# Fitting an antibody to a HypC-family chaperone

How can one antibody complement a surface where charged and greasy side chains lie close together? That is the problem posed by this site on a HypC/HybG/HupF family hydrogenase formation chaperone from Planctomycetota, whose strands, loops and helices mix arginines and acids with aromatic and aliphatic groups.

Target sequence: MCLAIPGRVVRWIERESPFCEAEIQFFEVYRKCNMSCVPEAEEGDYVIVHAGVAISKVDTAIAEQLLIEISSSDVWDELHGSEA

Starting antibody Fv: VH: QVQLVQSGAEVKKPGSSVKVSCKASGGIFRNWTISWVRQAPGQGLEWMGGIMPILGRTNYAQKFQGRVTITADESTSTAYMELSSLRSEDTAVYYCARGTLVLPPILDIWGQGTMVTVSS VL: DIQMTQSPSTLSASVGDRVTITCRASRDIYKDLAWYQQKPGKAPKLLIYLASRLQSGVPSRFSGSGSGTEFTLTISSLQPDDFATYYCQQTIASYPSTFGGGTKVEIK

Predicted structure:
Amino acid sequence: MCLAIPGRVVRWIERESPFCEAEIQFFEVYRKCNMSCVPEAEEGDYVIVHAGVAISKVDTAIAEQLLIEISSSDVWDELHGSEA
Amino acid sequence: QVQLVQSGAEVKKPGSSVKVSCKASGGIFRNWTISWVRQAPGQGLEWMGGIMPILGRTNYAQKFQGRVTITADESTSTAYMELSSLRSEDTAVYYCARGTLVLPPILDIWGQGTMVTVSS
Amino acid sequence: DIQMTQSPSTLSASVGDRVTITCRASRDIYKDLAWYQQKPGKAPKLLIYLASRLQSGVPSRFSGSGSGTEFTLTISSLQPDDFATYYCQQTIASYPSTFGGGTKVEIK
Repeated sequence: MCLAIPGRVVRWIERESPFCEAEIQFFEVYRKCNMSCVPEAEEGDYVIVHAGVAISKVDTAIAEQLLIEISSSDVWDELHGSEA
Repeated sequence: QVQLVQSGAEVKKPGSSVKVSCKASGGIFRNWTISWVRQAPGQGLEWMGGIMPILGRTNYAQKFQGRVTITADESTSTAYMELSSLRSEDTAVYYCARGTLVLPPILDIWGQGTMVTVSS
Repeated sequence: DIQMTQSPSTLSASVGDRVTITCRASRDIYKDLAWYQQKPGKAPKLLIYLASRLQSGVPSRFSGSGSGTEFTLTISSLQPDDFATYYCQQTIASYPSTFGGGTKVEIK
């Protein structure tokens, strides 16, 4: 993942150090992401993901605004490039 | 305040089509998802399909395969659902409902419903 | 499609009772489940989303729980306004949505 975009934590896979990992939802796409920077995140929370790493939590209102902006721009095509 | 207002009741013959409209006001339509849900008399809710107007992406329940078409016109803030090859079993109230892009397709605002009666 | 099985189909209760309605998904839907209330002649009203998050304006006597395949809606102390039909809906983004069959809560 080369984009810094918000995603929703849908399922923790591994919470213990050194490999923290969760499944993250980006619209209809689901991806595994590294969670080392946000060990406090819970399922249902939104996180900002860059290069496959969740770097911070964001509240839902901020996540919604960011995803709306992304869905109205060329970033949408980059997020769904795997569909081509 | 956000509202969804649907077109009026319709009476149709078997084999024909119906197109129900759903006009949005009080919000930013292009940023929503719009779903269509029907309810036959005395029965439960049945999701038919939905659209993300900003992307033009649609998703349909398999049961309505090939019979339902959902569209949106951003310039009029209106979504449409067209159901073809009507049968008596299609007699129902048809609802449109709004969701957002960022949450799962939950339906927080609903239209008033449109009764479609299919009779021979 | 994901099948949603809701039980009971009909429930008789009195004002003040604790009411529990269950919903089971045919596969793991994480916490992507919503609950709706519908009264005769009216459109459904969203009560709960993400299995447990209360929609704005909904009384706190309503609560939801569950994850994976099994979910519950609870009304802690039934009020006269709560006699209605309740529906669950799976809201997982990668699948077409589906509703449960409904639970009618009737006055005893």

All structures here are computed, so every effect on binding is a prediction rather than a measurement. Numbering is sequential along each chain, not by an antibody scheme. Each round is built on, and compared with, the best design so far.

## The heavy-chain loops and their light-chain partners

Q: Round 1 puts glutamine in place of heavy-chain Arg57 (CDR-H2), threonine in place of light-chain Arg53 (CDR-L2) and isoleucine in place of light-chain Ser94 (CDR-L3). What happens?

A: Predicted affinity decreases sharply, and the starting design stays. Arg57 forms salt bridges with target Glu28 and Glu83 and rests against Trp76, while the other two residues only graze the target. Losing those charge pairs may be the cause, but the mutations come together and the variant cannot be placed reliably.

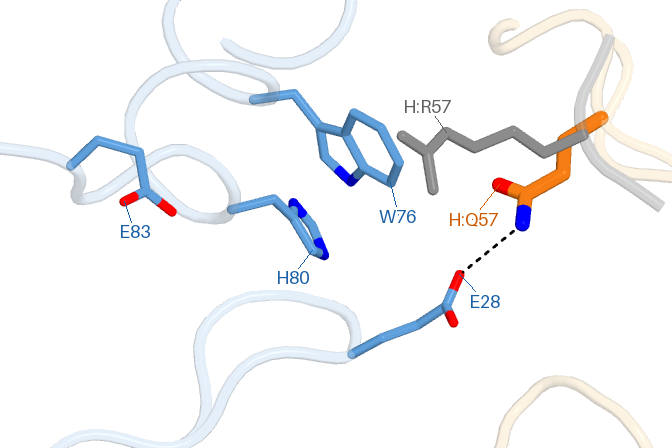
Glutamine in place of heavy-chain Arg57 near target Glu28, Trp76 and Glu83, with the old side chain gray, the new one orange and target residues blue. Dashes in these pictures mark polar contacts in a single prediction; a bond that most other predictions lack is treated as absent in the text.

Q: How does leucine in place of heavy-chain Pro104, in CDR-H3, fare in round 2?

A: It increases predicted affinity and is carried forward. Proline lies against target Arg8, whereas leucine meets Phe27, probably a better partner for a hydrocarbon side chain. Light-chain Leu50 now covers target Arg8, and heavy-chain Met52 and Val102 gain contacts with target Glu28 and Ala63, respectively.

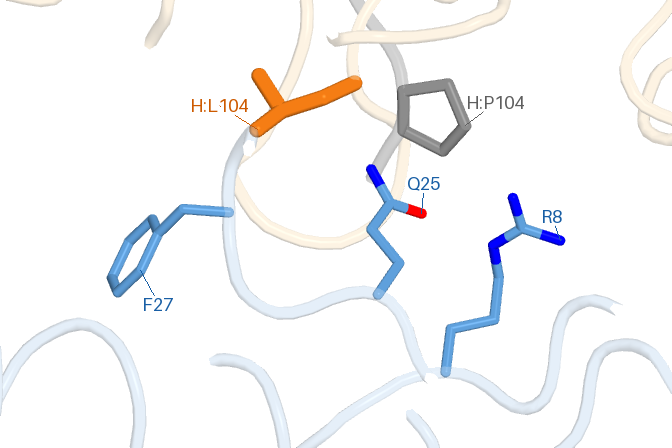
Leucine in place of heavy-chain Pro104, with target Arg8, Gln25 and Phe27.

Q: What follows from serine in place of heavy-chain Arg57 in round 3?

A: Predicted affinity decreases, so arginine stays. It pairs with target Glu28 and leans on Trp76, while serine only brushes Glu28. Charge and reach both seem useful here.

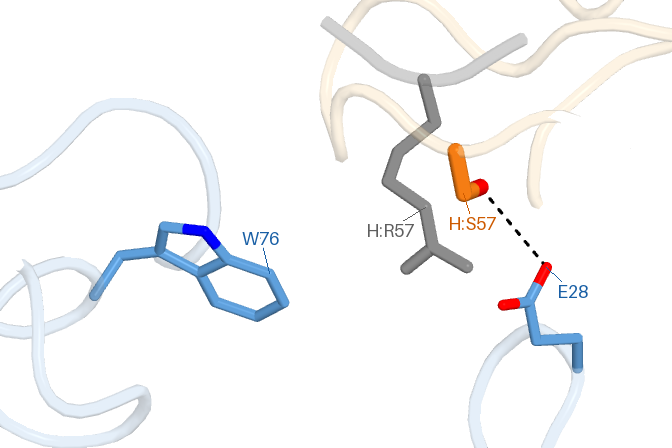
Serine in place of heavy-chain Arg57, with target Glu28 and Trp76.

## Around the target's strands

Q: Round 4 tries proline in place of light-chain Ala93, in CDR-L3. What is the effect?

A: The mutation decreases predicted affinity and is dropped. Alanine touches target Glu28 and Tyr30 and makes a backbone hydrogen bond to the latter. Proline exchanges these for contact with Gln25, and CDR-H2 loses some packing too. Its constrained ring and lack of an amide hydrogen may suit this backbone pairing poorly.

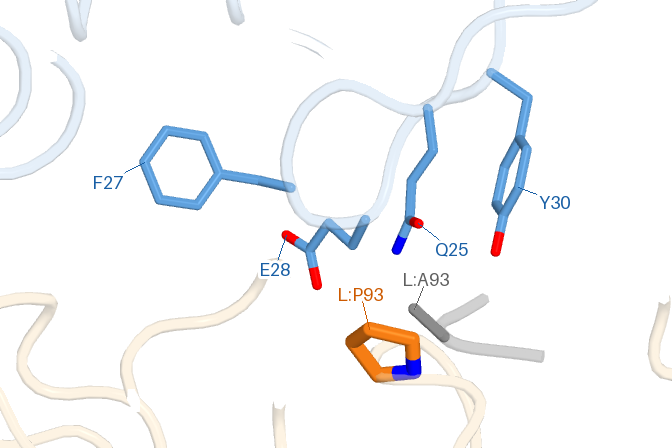
Proline in place of light-chain Ala93, with target Gln25, Glu28 and Tyr30.

Q: Round 5 combines isoleucine in place of heavy-chain Val102 (CDR-H3), leucine in place of light-chain Tyr30 (CDR-L1) and tyrosine in place of light-chain Arg53. How do they fare?

A: Together they decrease predicted affinity, and none is kept. Isoleucine retains valine's backbone hydrogen bond to target Tyr46 but loses Ala63. Leucine still covers target Val10 and Arg11, while the new tyrosine gives up arginine's contact with target Gly44. No single mutation can be blamed.

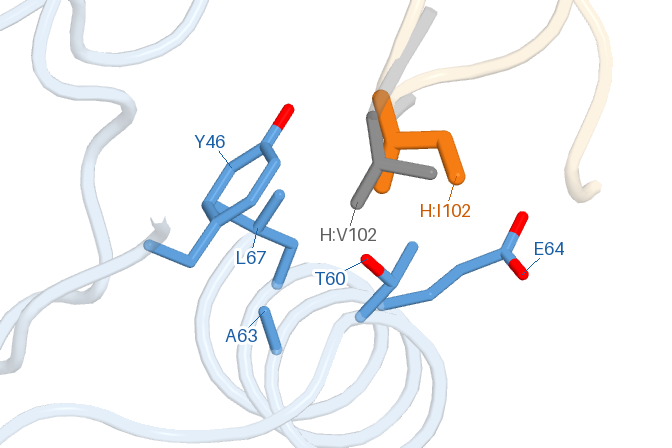
Isoleucine in place of heavy-chain Val102, with target Tyr46, Thr60, Ala63 and Glu64.

Q: What does arginine in place of light-chain Tyr30 do in round 6?

A: Predicted affinity is essentially unchanged, and tyrosine remains. Both side chains lie against target Val10 and Arg11. Arginine adds a salt bridge to Glu23, but repulsion from nearby Arg11 may cancel the benefit.

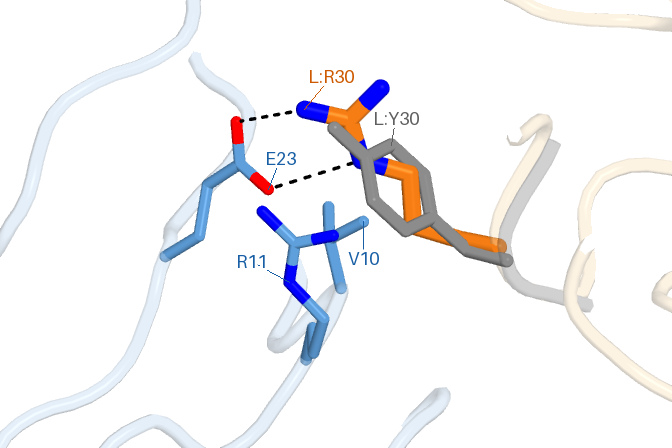
Arginine in place of light-chain Tyr30, with target Val10, Arg11 and Glu23.

Q: Round 7 puts lysine in place of light-chain Leu50, in CDR-L2. What results?

A: Predicted affinity decreases steeply, so leucine stays. Leucine sits against target Arg8, and lysine would bring a positive charge beside that arginine. Repulsion is a likely explanation, though the variant has no dependable bound model.

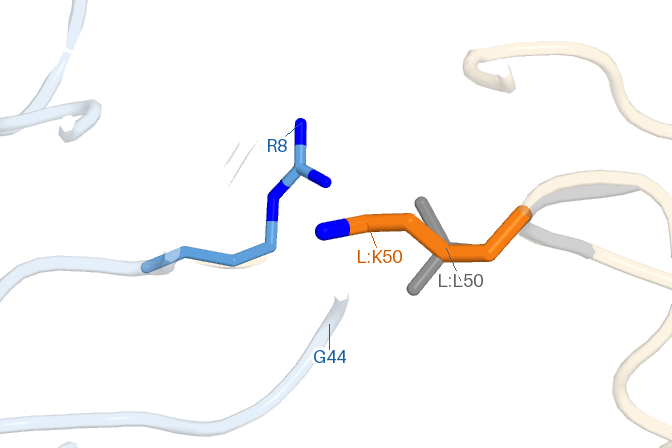
Lysine in place of light-chain Leu50, overlaid on the earlier design's pose, with target Arg8 and Gly44.

Q: Round 8 brings histidine in place of heavy-chain Met52 and asparagine in place of heavy-chain Leu55 (both CDR-H2), plus tyrosine in place of light-chain Asp32 (CDR-L1). What happens?

A: A large decrease in predicted affinity rules the set out. Beforehand, Met52 touches target Glu28, Leu55 touches Phe27, Ser71 and Trp76, and Asp32 forms a salt bridge with target Arg8. The new arrangement is uncertain, and losses of packing or charge pairing could each contribute.

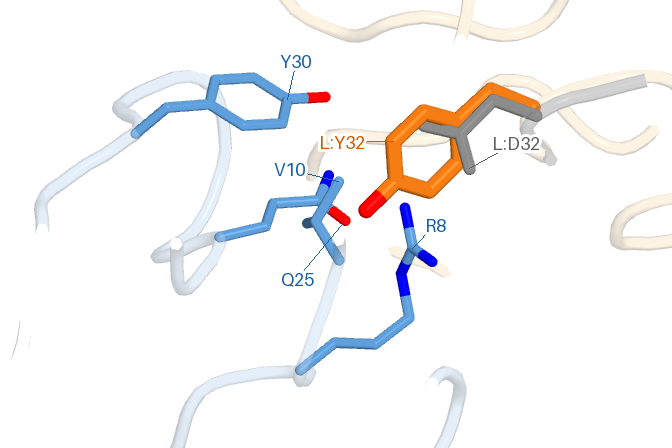
Tyrosine in place of light-chain Asp32, overlaid on the earlier design's pose, with target Arg8, Val10, Gln25 and Tyr30.

Q: What about glycine in place of light-chain Asp32, alone, in round 9?

A: Predicted affinity decreases greatly, and aspartate is retained. Glycine cannot form the salt bridge with target Arg8, and no trustworthy complex emerges. That charge pair appears important, although glycine may also loosen the loop.

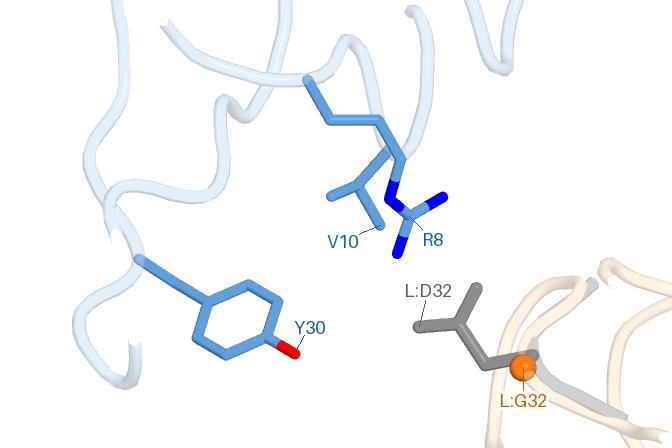
Glycine in place of light-chain Asp32, overlaid on the earlier design's pose, with target Arg8, Val10 and Tyr30.

## Along the target's helices

Q: In round 10, what comes of alanine in place of heavy-chain Val102?

A: Predicted affinity increases, and alanine joins the best design so far. It gives up valine's contacts with target Thr60 and Ala63, but keeps the backbone hydrogen bond to Tyr46 and adds one to Glu64. Heavy-chain Leu101 also gains a backbone bond to target Glu64, and heavy-chain Leu103 reaches Thr60. The smaller side chain probably lets the loop settle closer to the helix.

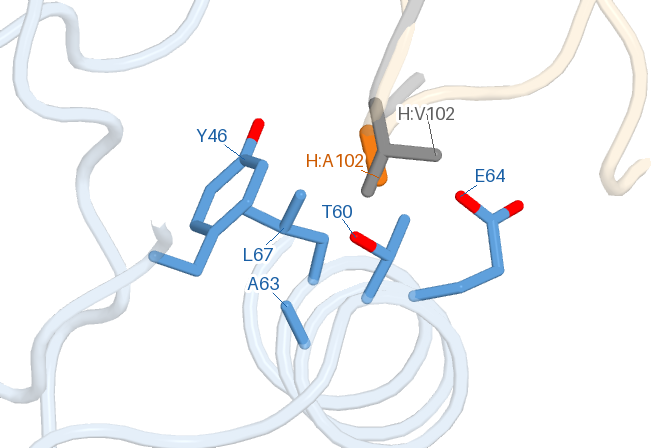
Alanine in place of heavy-chain Val102, with target Tyr46, Thr60, Ala63 and Glu64.

Q: Round 11 puts arginine in place of heavy-chain Leu55. How does the design respond?

A: Its predicted affinity increases, and the mutation is kept. By now leucine rests only on target Ser71. Arginine hydrogen-bonds to the backbone of Ser71 and Ser73, lies along Trp76 and forms a salt bridge with Asp77. Its long stem and charged tip seem well matched to this aromatic and polar patch.

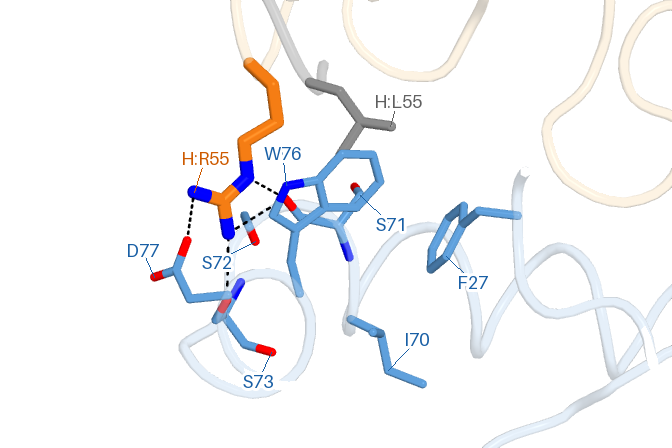
Arginine in place of heavy-chain Leu55, with target Ser71, Ser73, Trp76 and Asp77.

## The CDR3 loops and their surroundings

Q: What is the effect of glycine in place of light-chain Ala93 in round 12?

A: There is a large decrease in predicted affinity, so alanine stays. The backbone hydrogen bond to target Tyr30 survives, but contact with Glu28 disappears, and light-chain Ser94 parts from target Tyr30. Alanine's methyl group may both supply packing and steady the loop.

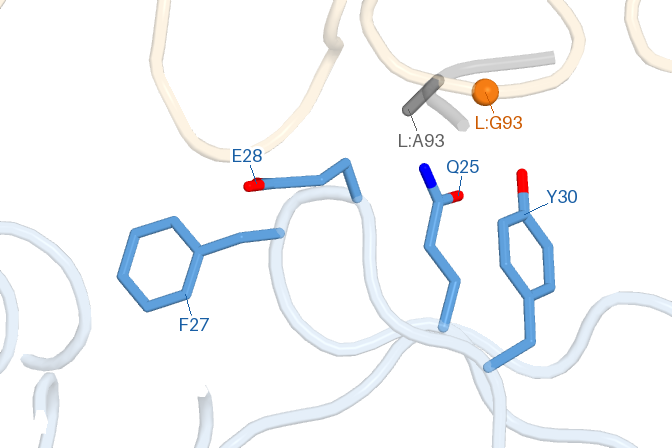
Glycine in place of light-chain Ala93, with target Glu28 and Tyr30.

Q: Round 13 combines histidine in place of heavy-chain Pro105 (CDR-H3) with valine in place of light-chain Ile92 and asparagine in place of light-chain Ser94 (both CDR-L3). What follows?

A: Predicted affinity increases, and all three carry forward. Asparagine keeps serine's contact with target Tyr30 and adds Glu28. Before and after, position 92 only skims target Tyr30 and position 105 has no lasting contact. Light-chain Tyr30 gains a hydrogen bond to target Glu23, and light-chain Lys31 meets target Glu43. The credit cannot be divided among the mutations.

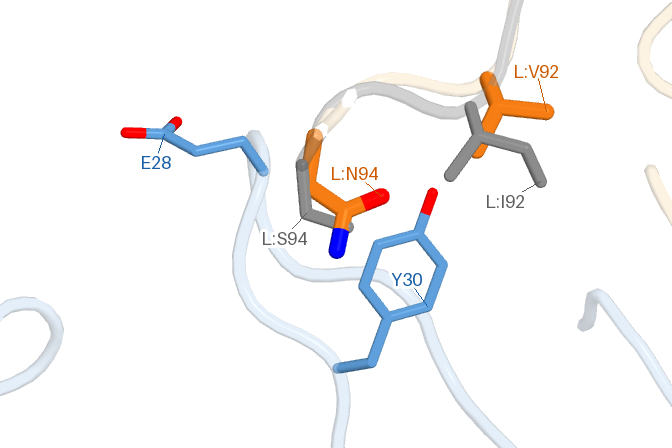
Asparagine in place of light-chain Ser94 and valine in place of light-chain Ile92, with target Glu28 and Tyr30.

Q: Round 14 alters the heavy chain with leucine in place of Met52, serine in place of Thr100 (CDR-H3) and isoleucine in place of Ala102. What happens?

A: The combination decreases predicted affinity sharply and is discarded. Methionine contacts target Ser71 and Trp76, whereas leucine hardly reaches Trp76. Serine loses threonine's faint contact with target Glu64. Isoleucine adds contact with target Leu67, but alanine's backbone hydrogen bonds vanish, as does that of heavy-chain Leu101. Excess bulk at 102 would fit rounds 5 and 10, though it is not isolated here.

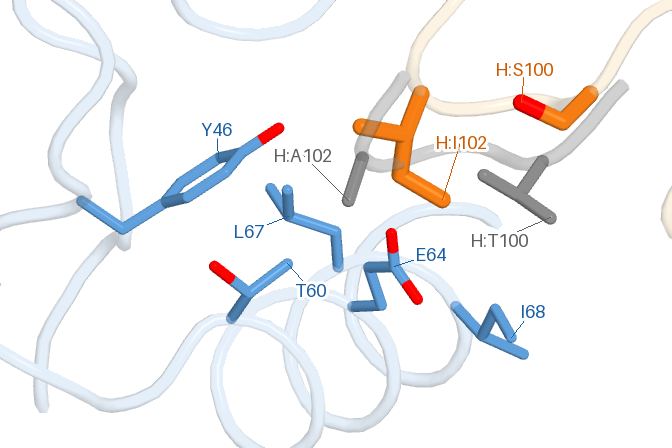
Isoleucine in place of heavy-chain Ala102 and serine in place of heavy-chain Thr100, with target Tyr46, Glu64 and Leu67.

Q: How does glutamine in place of light-chain Lys31, in CDR-L1, fare in round 15?

A: Predicted affinity holds about level, and lysine stays. Glutamine keeps the contact with target Glu43 and adds hydrogen bonds to Arg8 and the Val10 backbone. The cost of stripping water from these polar groups, or packing lost at target Ser71 and Gly44, may offset them.

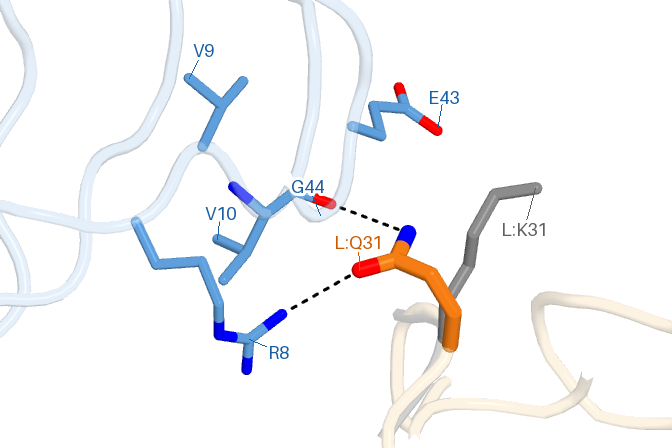
Glutamine in place of light-chain Lys31, with target Arg8, Val10 and Glu43.

## What this target wants from a binder

The best design overall comes from round 13: VH: QVQLVQSGAEVKKPGSSVKVSCKASGGIFRNWTISWVRQAPGQGLEWMGGIMPIRGRTNYAQKFQGRVTITADESTSTAYMELSSLRSEDTAVYYCARGTLALLHILDIWGQGTMVTVSS VL: DIQMTQSPSTLSASVGDRVTITCRASRDIYKDLAWYQQKPGKAPKLLIYLASRLQSGVPSRFSGSGSGTEFTLTISSLQPDDFATYYCQQTVANYPSTFGGGTKVEIK

It carries the new heavy-chain residues Arg55, Ala102, Leu104 and His105, plus light-chain Val92 and Asn94. Its predicted affinity is far above the starting design's, and its interface is modelled with confidence.

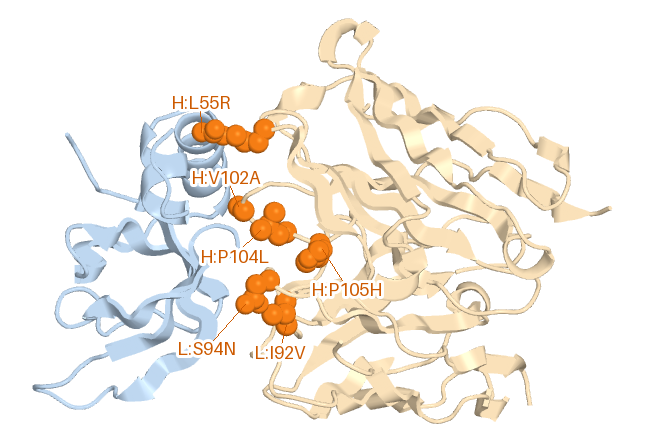
The whole final complex, with the target pale blue, the binder pale orange and side chains that differ from the start as orange spheres.

In the heavy chain, the predictions favor arginines at 55 and 57, which both touch target Trp76 and pair with Asp77 and Glu28, respectively. They favor leucine at 104 against target Phe27, and a small alanine at 102 with backbone hydrogen bonds to target Tyr46 and Glu64.

In the light chain, they favor acidic Asp32 and nonpolar Leu50 around target Arg8, and alanine at 93 beside target Tyr30. Position 30 accepts tyrosine or arginine, and position 31 lysine or glutamine.

The predictions argue against a positive charge at light-chain 50, removing the acid at light-chain 32, glycine or proline at light-chain 93, a short neutral residue at heavy-chain 57 and, less certainly, added bulk at heavy-chain 102.